Fitting an antibody to a charged helical surface on an AbiEii family protein

A surface that mixes charged and oily side chains poses an awkward problem for a binder. Covering the oily groups is favorable, but covering a charge strips away its water, and that cost must be repaid by a suitable partner. The largely helical site here was such a surface, on a nucleotidyl transferase of the AbiEii/AbiGii toxin family from Bacteroidota. All structures and outcomes below were computed, and none was measured in an experiment.

The target sequence was: MTRCFVLSDLFAGKMHALVFRNWKSRVKGRDWYDFEWYVRNGTELNFDHLQERIRQFDGLELNKEQFIEKLKERLAHTDINAVKRDVQRFVVNPEELEIWSNDYFLQVADMIRFK

The starting antibody Fv was: VH: EVQLVESGGGLVQPGGSLRLSCAASGFDFNRYPMNWVRQAPGKGLEWVGEIRLKVQDYTTHYAESVKGRFTISRDDSKNSLYLQMNSLKTEDTAVYYCARDIALLGRKSSRSISLYPWGQGTTVTVSS VL: DIVMTQTPLSLSVTPGQPASISCKSSQSLLSSNGKTYLNWVLQKPGQSPQRLIYEASNRASGVPDRFSGSGSGTDFTLKISRVEAEDVGVYYCMQSLSPPTFGQGTKLEIK

Residues are numbered sequentially along each chain, not by an antibody scheme. Binder residues carry the label VH or VL, and unlabelled residues belong to the target. Each mutant was made from the best design so far, called the parent.

At the start, VH Arg31 formed salt bridges with Glu36 and Glu96, VH Arg100 with Glu95, and VL Arg51 with Glu98. Leucines and isoleucines in CDR-H3 supplied much of the nonpolar contact.

The first mutant carried VH R107K, at a CDR-H3 arginine with no lasting target contact. It scored above the starting design and became the parent. The lysine rested against Asp110, although VH Ile102 lost Ile99 and VH Leu105 lost Val108. Both side chains are positive, so the gain probably reflected how the slimmer lysine fitted beside the aspartate.

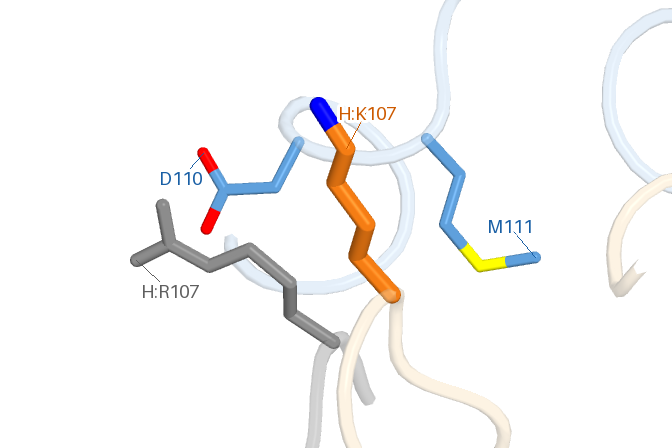
VH R107K is shown near Asp110 and Met111, with the old side chain gray, the new one orange and target residues blue. Only one of the repeated predictions is pictured each time, with dashes for its possible hydrogen bonds; only those that persist from model to model count as bonds in the text.

VH V55D replaced a CDR-H2 valine that touched Gly42, Met111 and Arg113 and made a backbone hydrogen bond to Arg113. Computed binding went down sharply, and the model could not place the antibody reliably. The nearby arginine might seem a good partner for aspartate, but this snug spot probably penalized a partly buried charge.

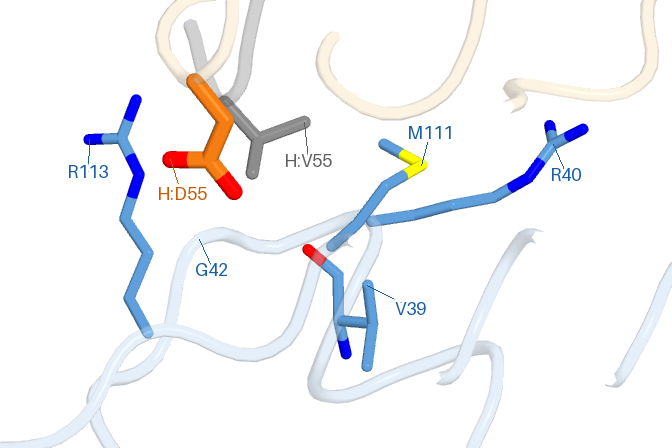
VH V55D is laid onto the parent's pose beside Gly42, Met111 and Arg113.

In CDR-H3, VH L105P changed a leucine lying against Arg40 and Met111. The mutant ranked lower. Proline made no stable contact, and VH Leu104 and VH Ile113 both left Ile99, though VH Ile102 gained a backbone hydrogen bond to Arg40. Losing leucine's nonpolar reach likely mattered, and proline may also have bent the loop.

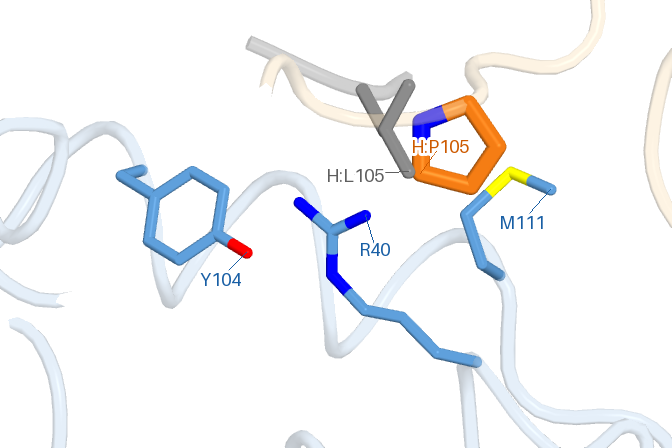
VH L105P appears with Arg40, Tyr104 and Met111.

VH K107Y put an aromatic ring in place of the lysine beside Asp110. By the model, this mutant was less likely to bind. Tyrosine found no steady partner, and VH Ile113 came off Ile99. The rigid ring apparently could not settle where the flexible lysine had.

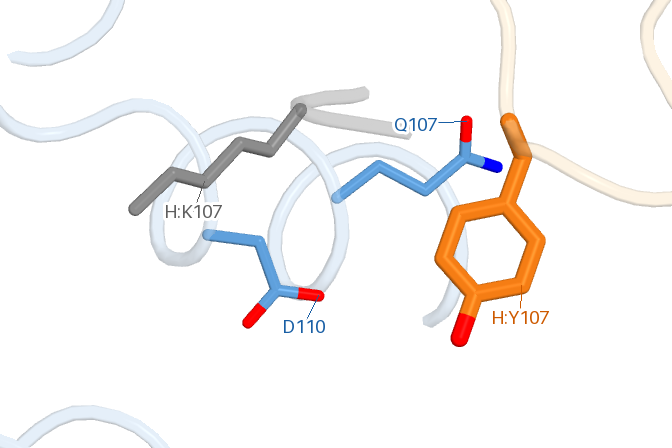
VH K107Y is shown near Gln107 and Asp110, with the parent laid onto the new pose.

VH K107S exchanged the same lysine, still against Asp110, for a small polar residue. It scored below the parent. Serine only grazed Gln107, while VH Leu105 lost Arg40 and VH Ile113 lost Ile99. It probably lacked the length and charge to stand in for lysine.

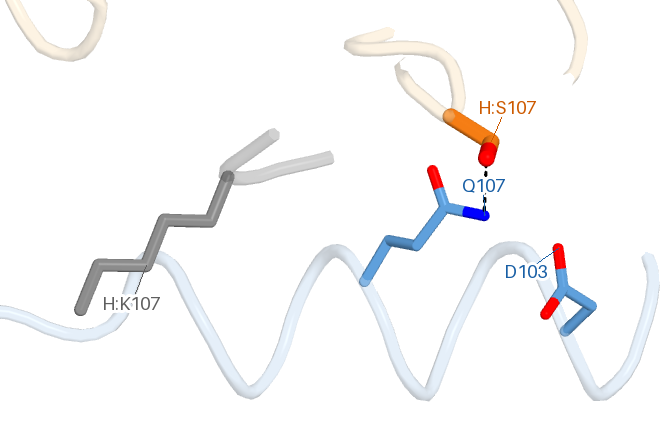
VH K107S is shown near Asp103 and Gln107, with the parent laid onto the new pose.

The next mutant combined VH Q56P, VH D57E and VH G106S. In the parent, VH Asp57 of CDR-H2 formed a salt bridge with Arg113, its neighbor VH Gln56 brushed Met111, and VH Gly106 of CDR-H3 brushed Gln107 and Met111. The combination ranked far lower, with no trustworthy pose. Proline may have distorted CDR-H2, or glutamate may have misplaced the salt bridge, but the effects could not be separated.

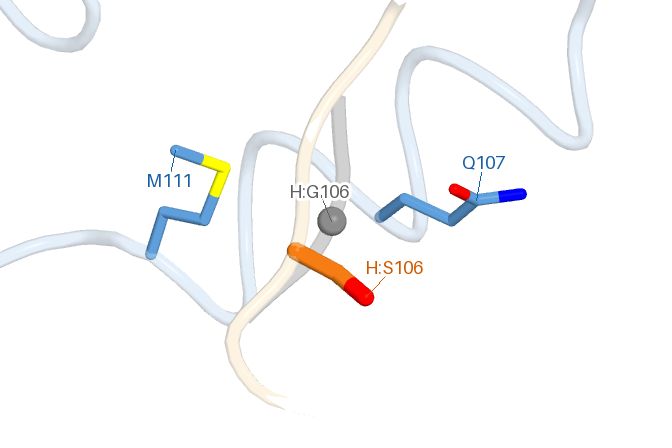
VH G106S is laid onto the parent's pose beside Gln107 and Met111.

VH Y32F, VH L105E and VL Y54N came together. VH Tyr32 of CDR-H1 lightly touched Arg40 and Glu96, VH Leu105 lay against Arg40 and Met111, and the framework residue VL Tyr54 leaned on Glu98. Computed binding went down. VH Phe32 settled against Glu96, but VH Glu105 only skimmed Gln107 and Met111, and VL Asn54 hardly reached Glu98. Elsewhere, VH Arg100 gained a salt bridge to Glu96 while CDR-H3 withdrew from Ile99. The lost packing plausibly outweighed the gains.

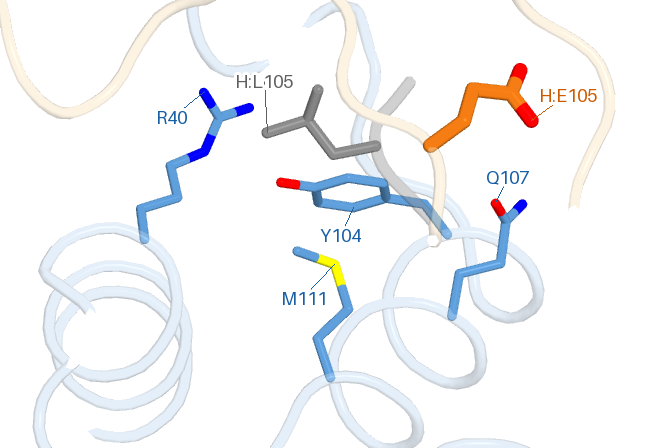
VH L105E appears among Arg40, Tyr104, Gln107 and Met111.

VH L105D, made alone, put a short acid in place of the leucine touching Arg40 and Met111. This mutant scored below the parent. Aspartate formed no salt bridge with Arg40 and merely brushed Gln107 and Met111. Other residues picked up contacts with Arg40 and Met111, but those with Ile99 were again lost. Taken with the proline mutant, this suggested a need for nonpolar bulk here.

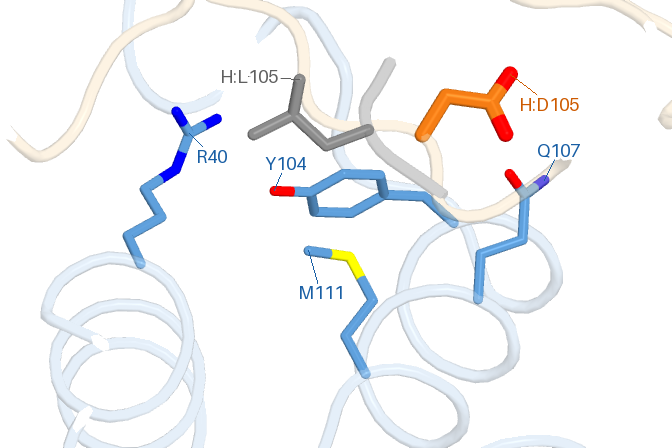
VH L105D is drawn with Arg40, Tyr104, Gln107 and Met111.

VH L53Y enlarged a CDR-H2 leucine that rested on Arg40. The model rated the mutant less likely to bind. Tyrosine scarcely met Arg40, and the antibody shifted, bringing VH Arg31 onto Asn41, VH Tyr32 onto Arg40, and VH Ile102 onto Ile99 in place of VH Leu104. The ring may have been too large for the original arrangement.

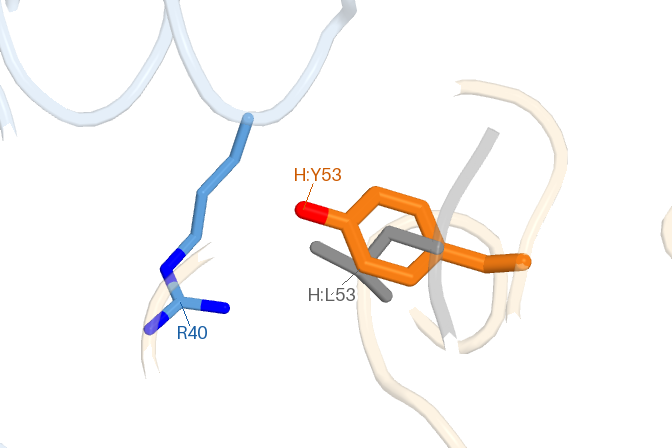
VH L53Y is shown beside Arg40.

Another mutant joined VH Y32R, VH K107N and VL N33Q. VH Tyr32 had grazed Arg40 and Glu96, VH Lys107 had touched Asp110, and VL Asn33 of CDR-L1 had no persistent contact in this parent. It scored far below the parent and gave no dependable pose. Repulsion from Arg40 and loss of the lysine were both possible causes, though neither was isolated.

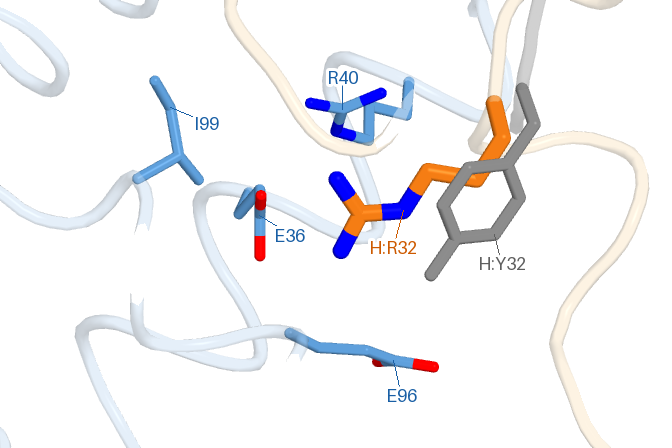
VH Y32R appears with Glu36, Arg40, Glu96 and Ile99.

VH N30S, VH L104T and VH K107S were then combined. VH Asn30 of CDR-H1 hydrogen-bonded to Asn41, VH Leu104 sat against Ile99 and Tyr104, and VH Lys107 met Asp110. The mutant ranked lower. VH Ser30 lost the hydrogen bond, VH Thr104 kept only Tyr104, and VH Ser107 just reached Met111. Because VH K107S had already been unfavorable alone, the cost of the other swaps, if any, remained unclear.

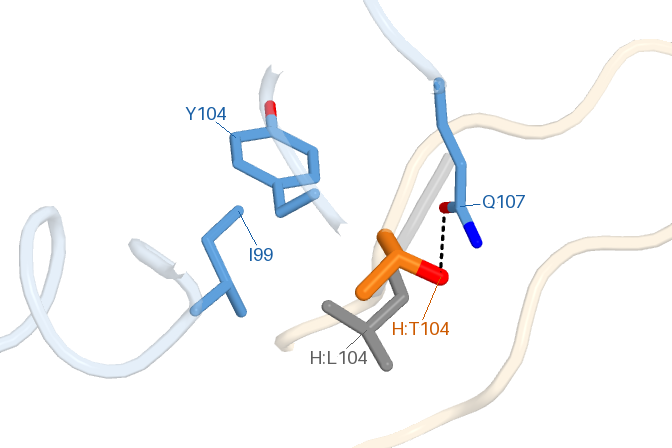
VH L104T is drawn with Ile99, Tyr104 and Gln107.

VH N30F replaced the asparagine hydrogen-bonded to Asn41 with a nonpolar ring. Computed binding went up, and this mutant became the parent. Phenylalanine lay against Trp37, Arg40 and Asn41. VH Arg31 left Trp37 and gained a hydrogen bond to Tyr33, and VH Lys107 gained contact with Met111. Broad packing beside the tryptophan was probably worth more than a hydrogen bond that water could also supply.

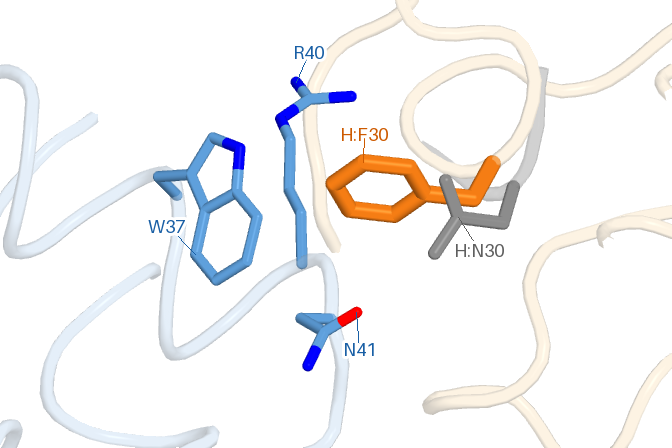
VH N30F is shown with Trp37, Arg40 and Asn41.

VH F30Y added a hydroxyl to that ring where it met Trp37, Arg40 and Asn41. The mutant was far less likely to bind, by the model. Tyrosine hydrogen-bonded to Trp37 and kept Asn41, but no longer packed against Trp37 or Arg40, and VH Arg100 lost its packing with Glu95. Accommodating the hydroxyl may have pulled the ring out of its seat.

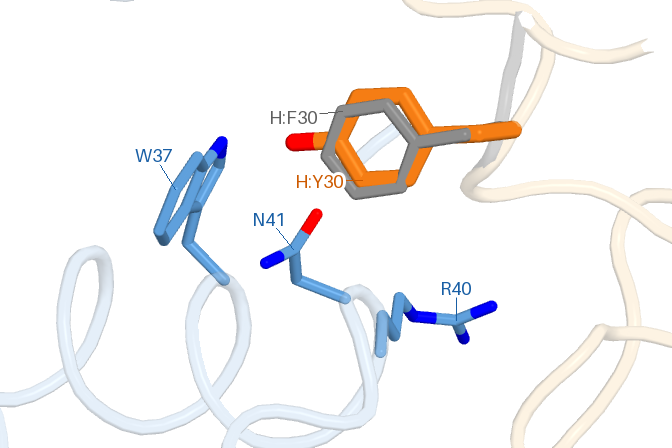
VH F30Y appears beside Trp37, Arg40 and Asn41.

VH Y116S shortened a CDR-H3 tyrosine that leaned on Glu95. It ranked lower than the parent. Serine hydrogen-bonded to Glu95, and VL Arg51 gained a salt bridge to it, but VH Arg100 lost its packing there. The new polar links apparently did not repay the loss of the ring's broad surface.

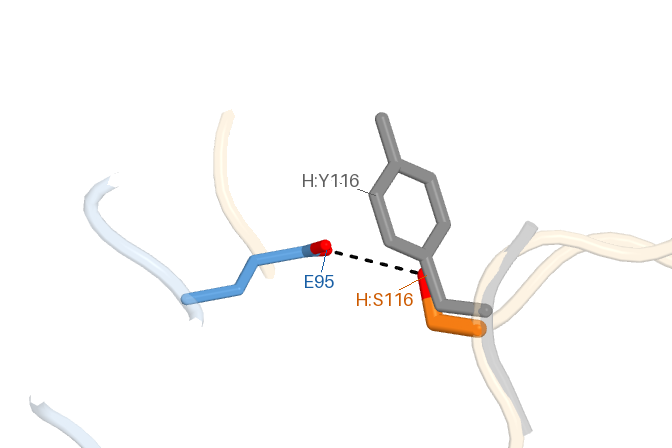
VH Y116S is shown next to Glu95.

VH Y32D, VH G106S and VL K35R changed residues that made little contact. VH Tyr32 grazed Glu96, VH Gly106 grazed Met111, and VL Lys35 of CDR-L1 had no steady partner. This mutant scored far above the parent and replaced it. VH Asp32 formed a salt bridge with Arg40, while VH Ser106 still only brushed Met111. VL Arg35 lay against Ile99 and hydrogen-bonded to its backbone and to Ser101. CDR-H3 gained contacts with Glu95 and Val39, whereas VH Arg31 lost Tyr33 and VH Leu53 lost Arg40. The new charge pair and arginine's multiple hydrogen-bond donors were both plausible contributors.

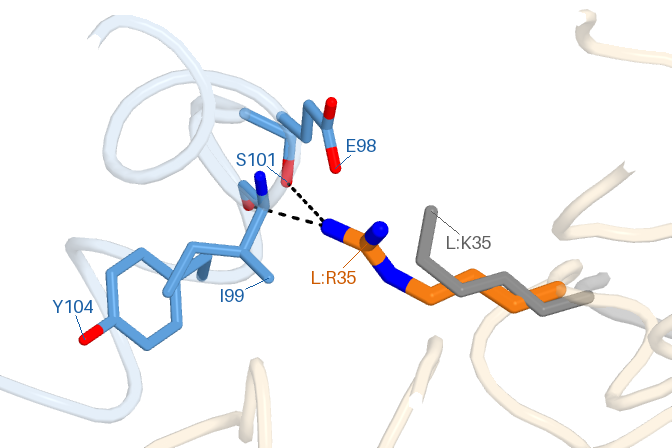
VL K35R is drawn with Glu98, Ile99, Ser101 and Tyr104.

VH S106G restored glycine where serine lightly touched Met111. Computed binding was essentially unchanged, and the parent kept its serine. Glycine brushed Met111 in the same way. The preceding gain therefore probably came from VH Y32D, VL K35R or both.

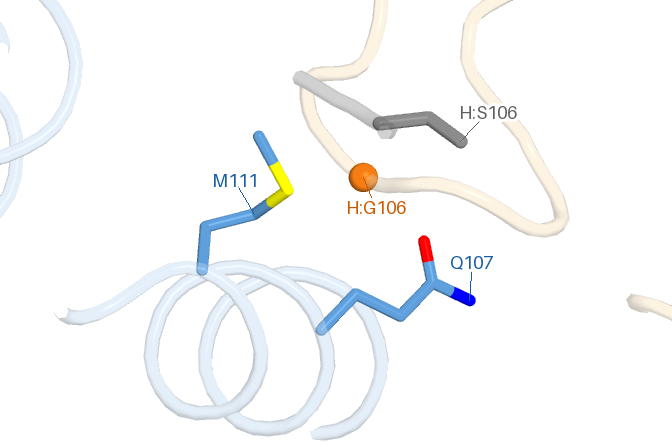
VH S106G appears with Gln107 and Met111.

VH I113K placed a positive charge at a CDR-H3 isoleucine that rested on Glu98 and Ile99. The mutant ranked lower. Lysine held no stable contact, even with Glu98, although VH Leu53 regained Arg40 and VH Val55 regained Met111. It probably preferred water to the spot that the branched, nonpolar isoleucine had filled.

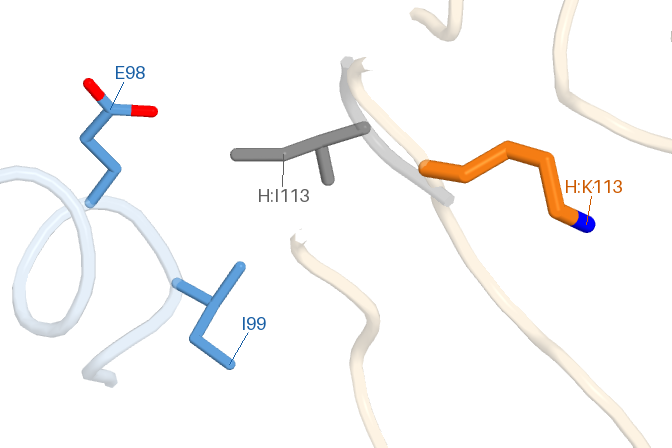
VH I113K is shown near Glu98 and Ile99.

The best design overall carried VH N30F, VH Y32D, VH G106S, VH R107K and VL K35R. It ranked far higher than the start, and its interface was predicted with confidence.

Its sequence was: VH: EVQLVESGGGLVQPGGSLRLSCAASGFDFFRDPMNWVRQAPGKGLEWVGEIRLKVQDYTTHYAESVKGRFTISRDDSKNSLYLQMNSLKTEDTAVYYCARDIALLSKKSSRSISLYPWGQGTTVTVSS VL: DIVMTQTPLSLSVTPGQPASISCKSSQSLLSSNGRTYLNWVLQKPGQSPQRLIYEASNRASGVPDRFSGSGSGTDFTLKISRVEAEDVGVYYCMQSLSPPTFGQGTKLEIK

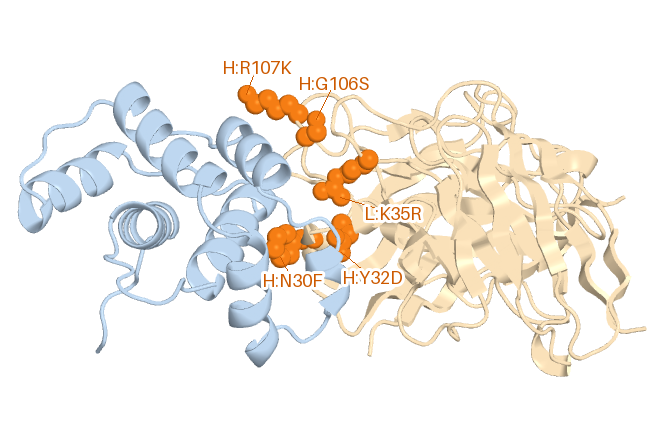
The final complex shows the target in pale blue, the binder in pale orange and the side chains that differ from the start as orange spheres.

Overall, the predictions favored well-fitted nonpolar side chains at several positions. These were phenylalanine at VH 30 against Trp37, valine at VH 55 by Gly42, isoleucine at VH 113 on Glu98 and Ile99, and leucine at VH 105 among Val39, Arg40, Tyr104, Val108 and Met111. VH Leu104 also covered Ile99 and Tyr104, though it was never changed alone. Tyrosine was preferred to serine at VH 116, lysine was the best residue tried at VH 107, and VH 106 accepted glycine or serine.

Around that packing, the favored design paired VH Asp32 with Arg40 and VL Arg35 with Ile99 and Ser101, a combination whose separate contributions remained unknown. It also retained VH Arg31, VH Arg100 and VL Arg51 opposite the target's glutamates.

The predictions disfavored replacing a packed nonpolar residue with a charge, even when an opposite charge lay nearby, as at VH 55, VH 105 and VH 113. They also disfavored proline at VH 105, tyrosine at VH 53, and trading ring packing for a hydrogen bond at VH 30 or VH 116.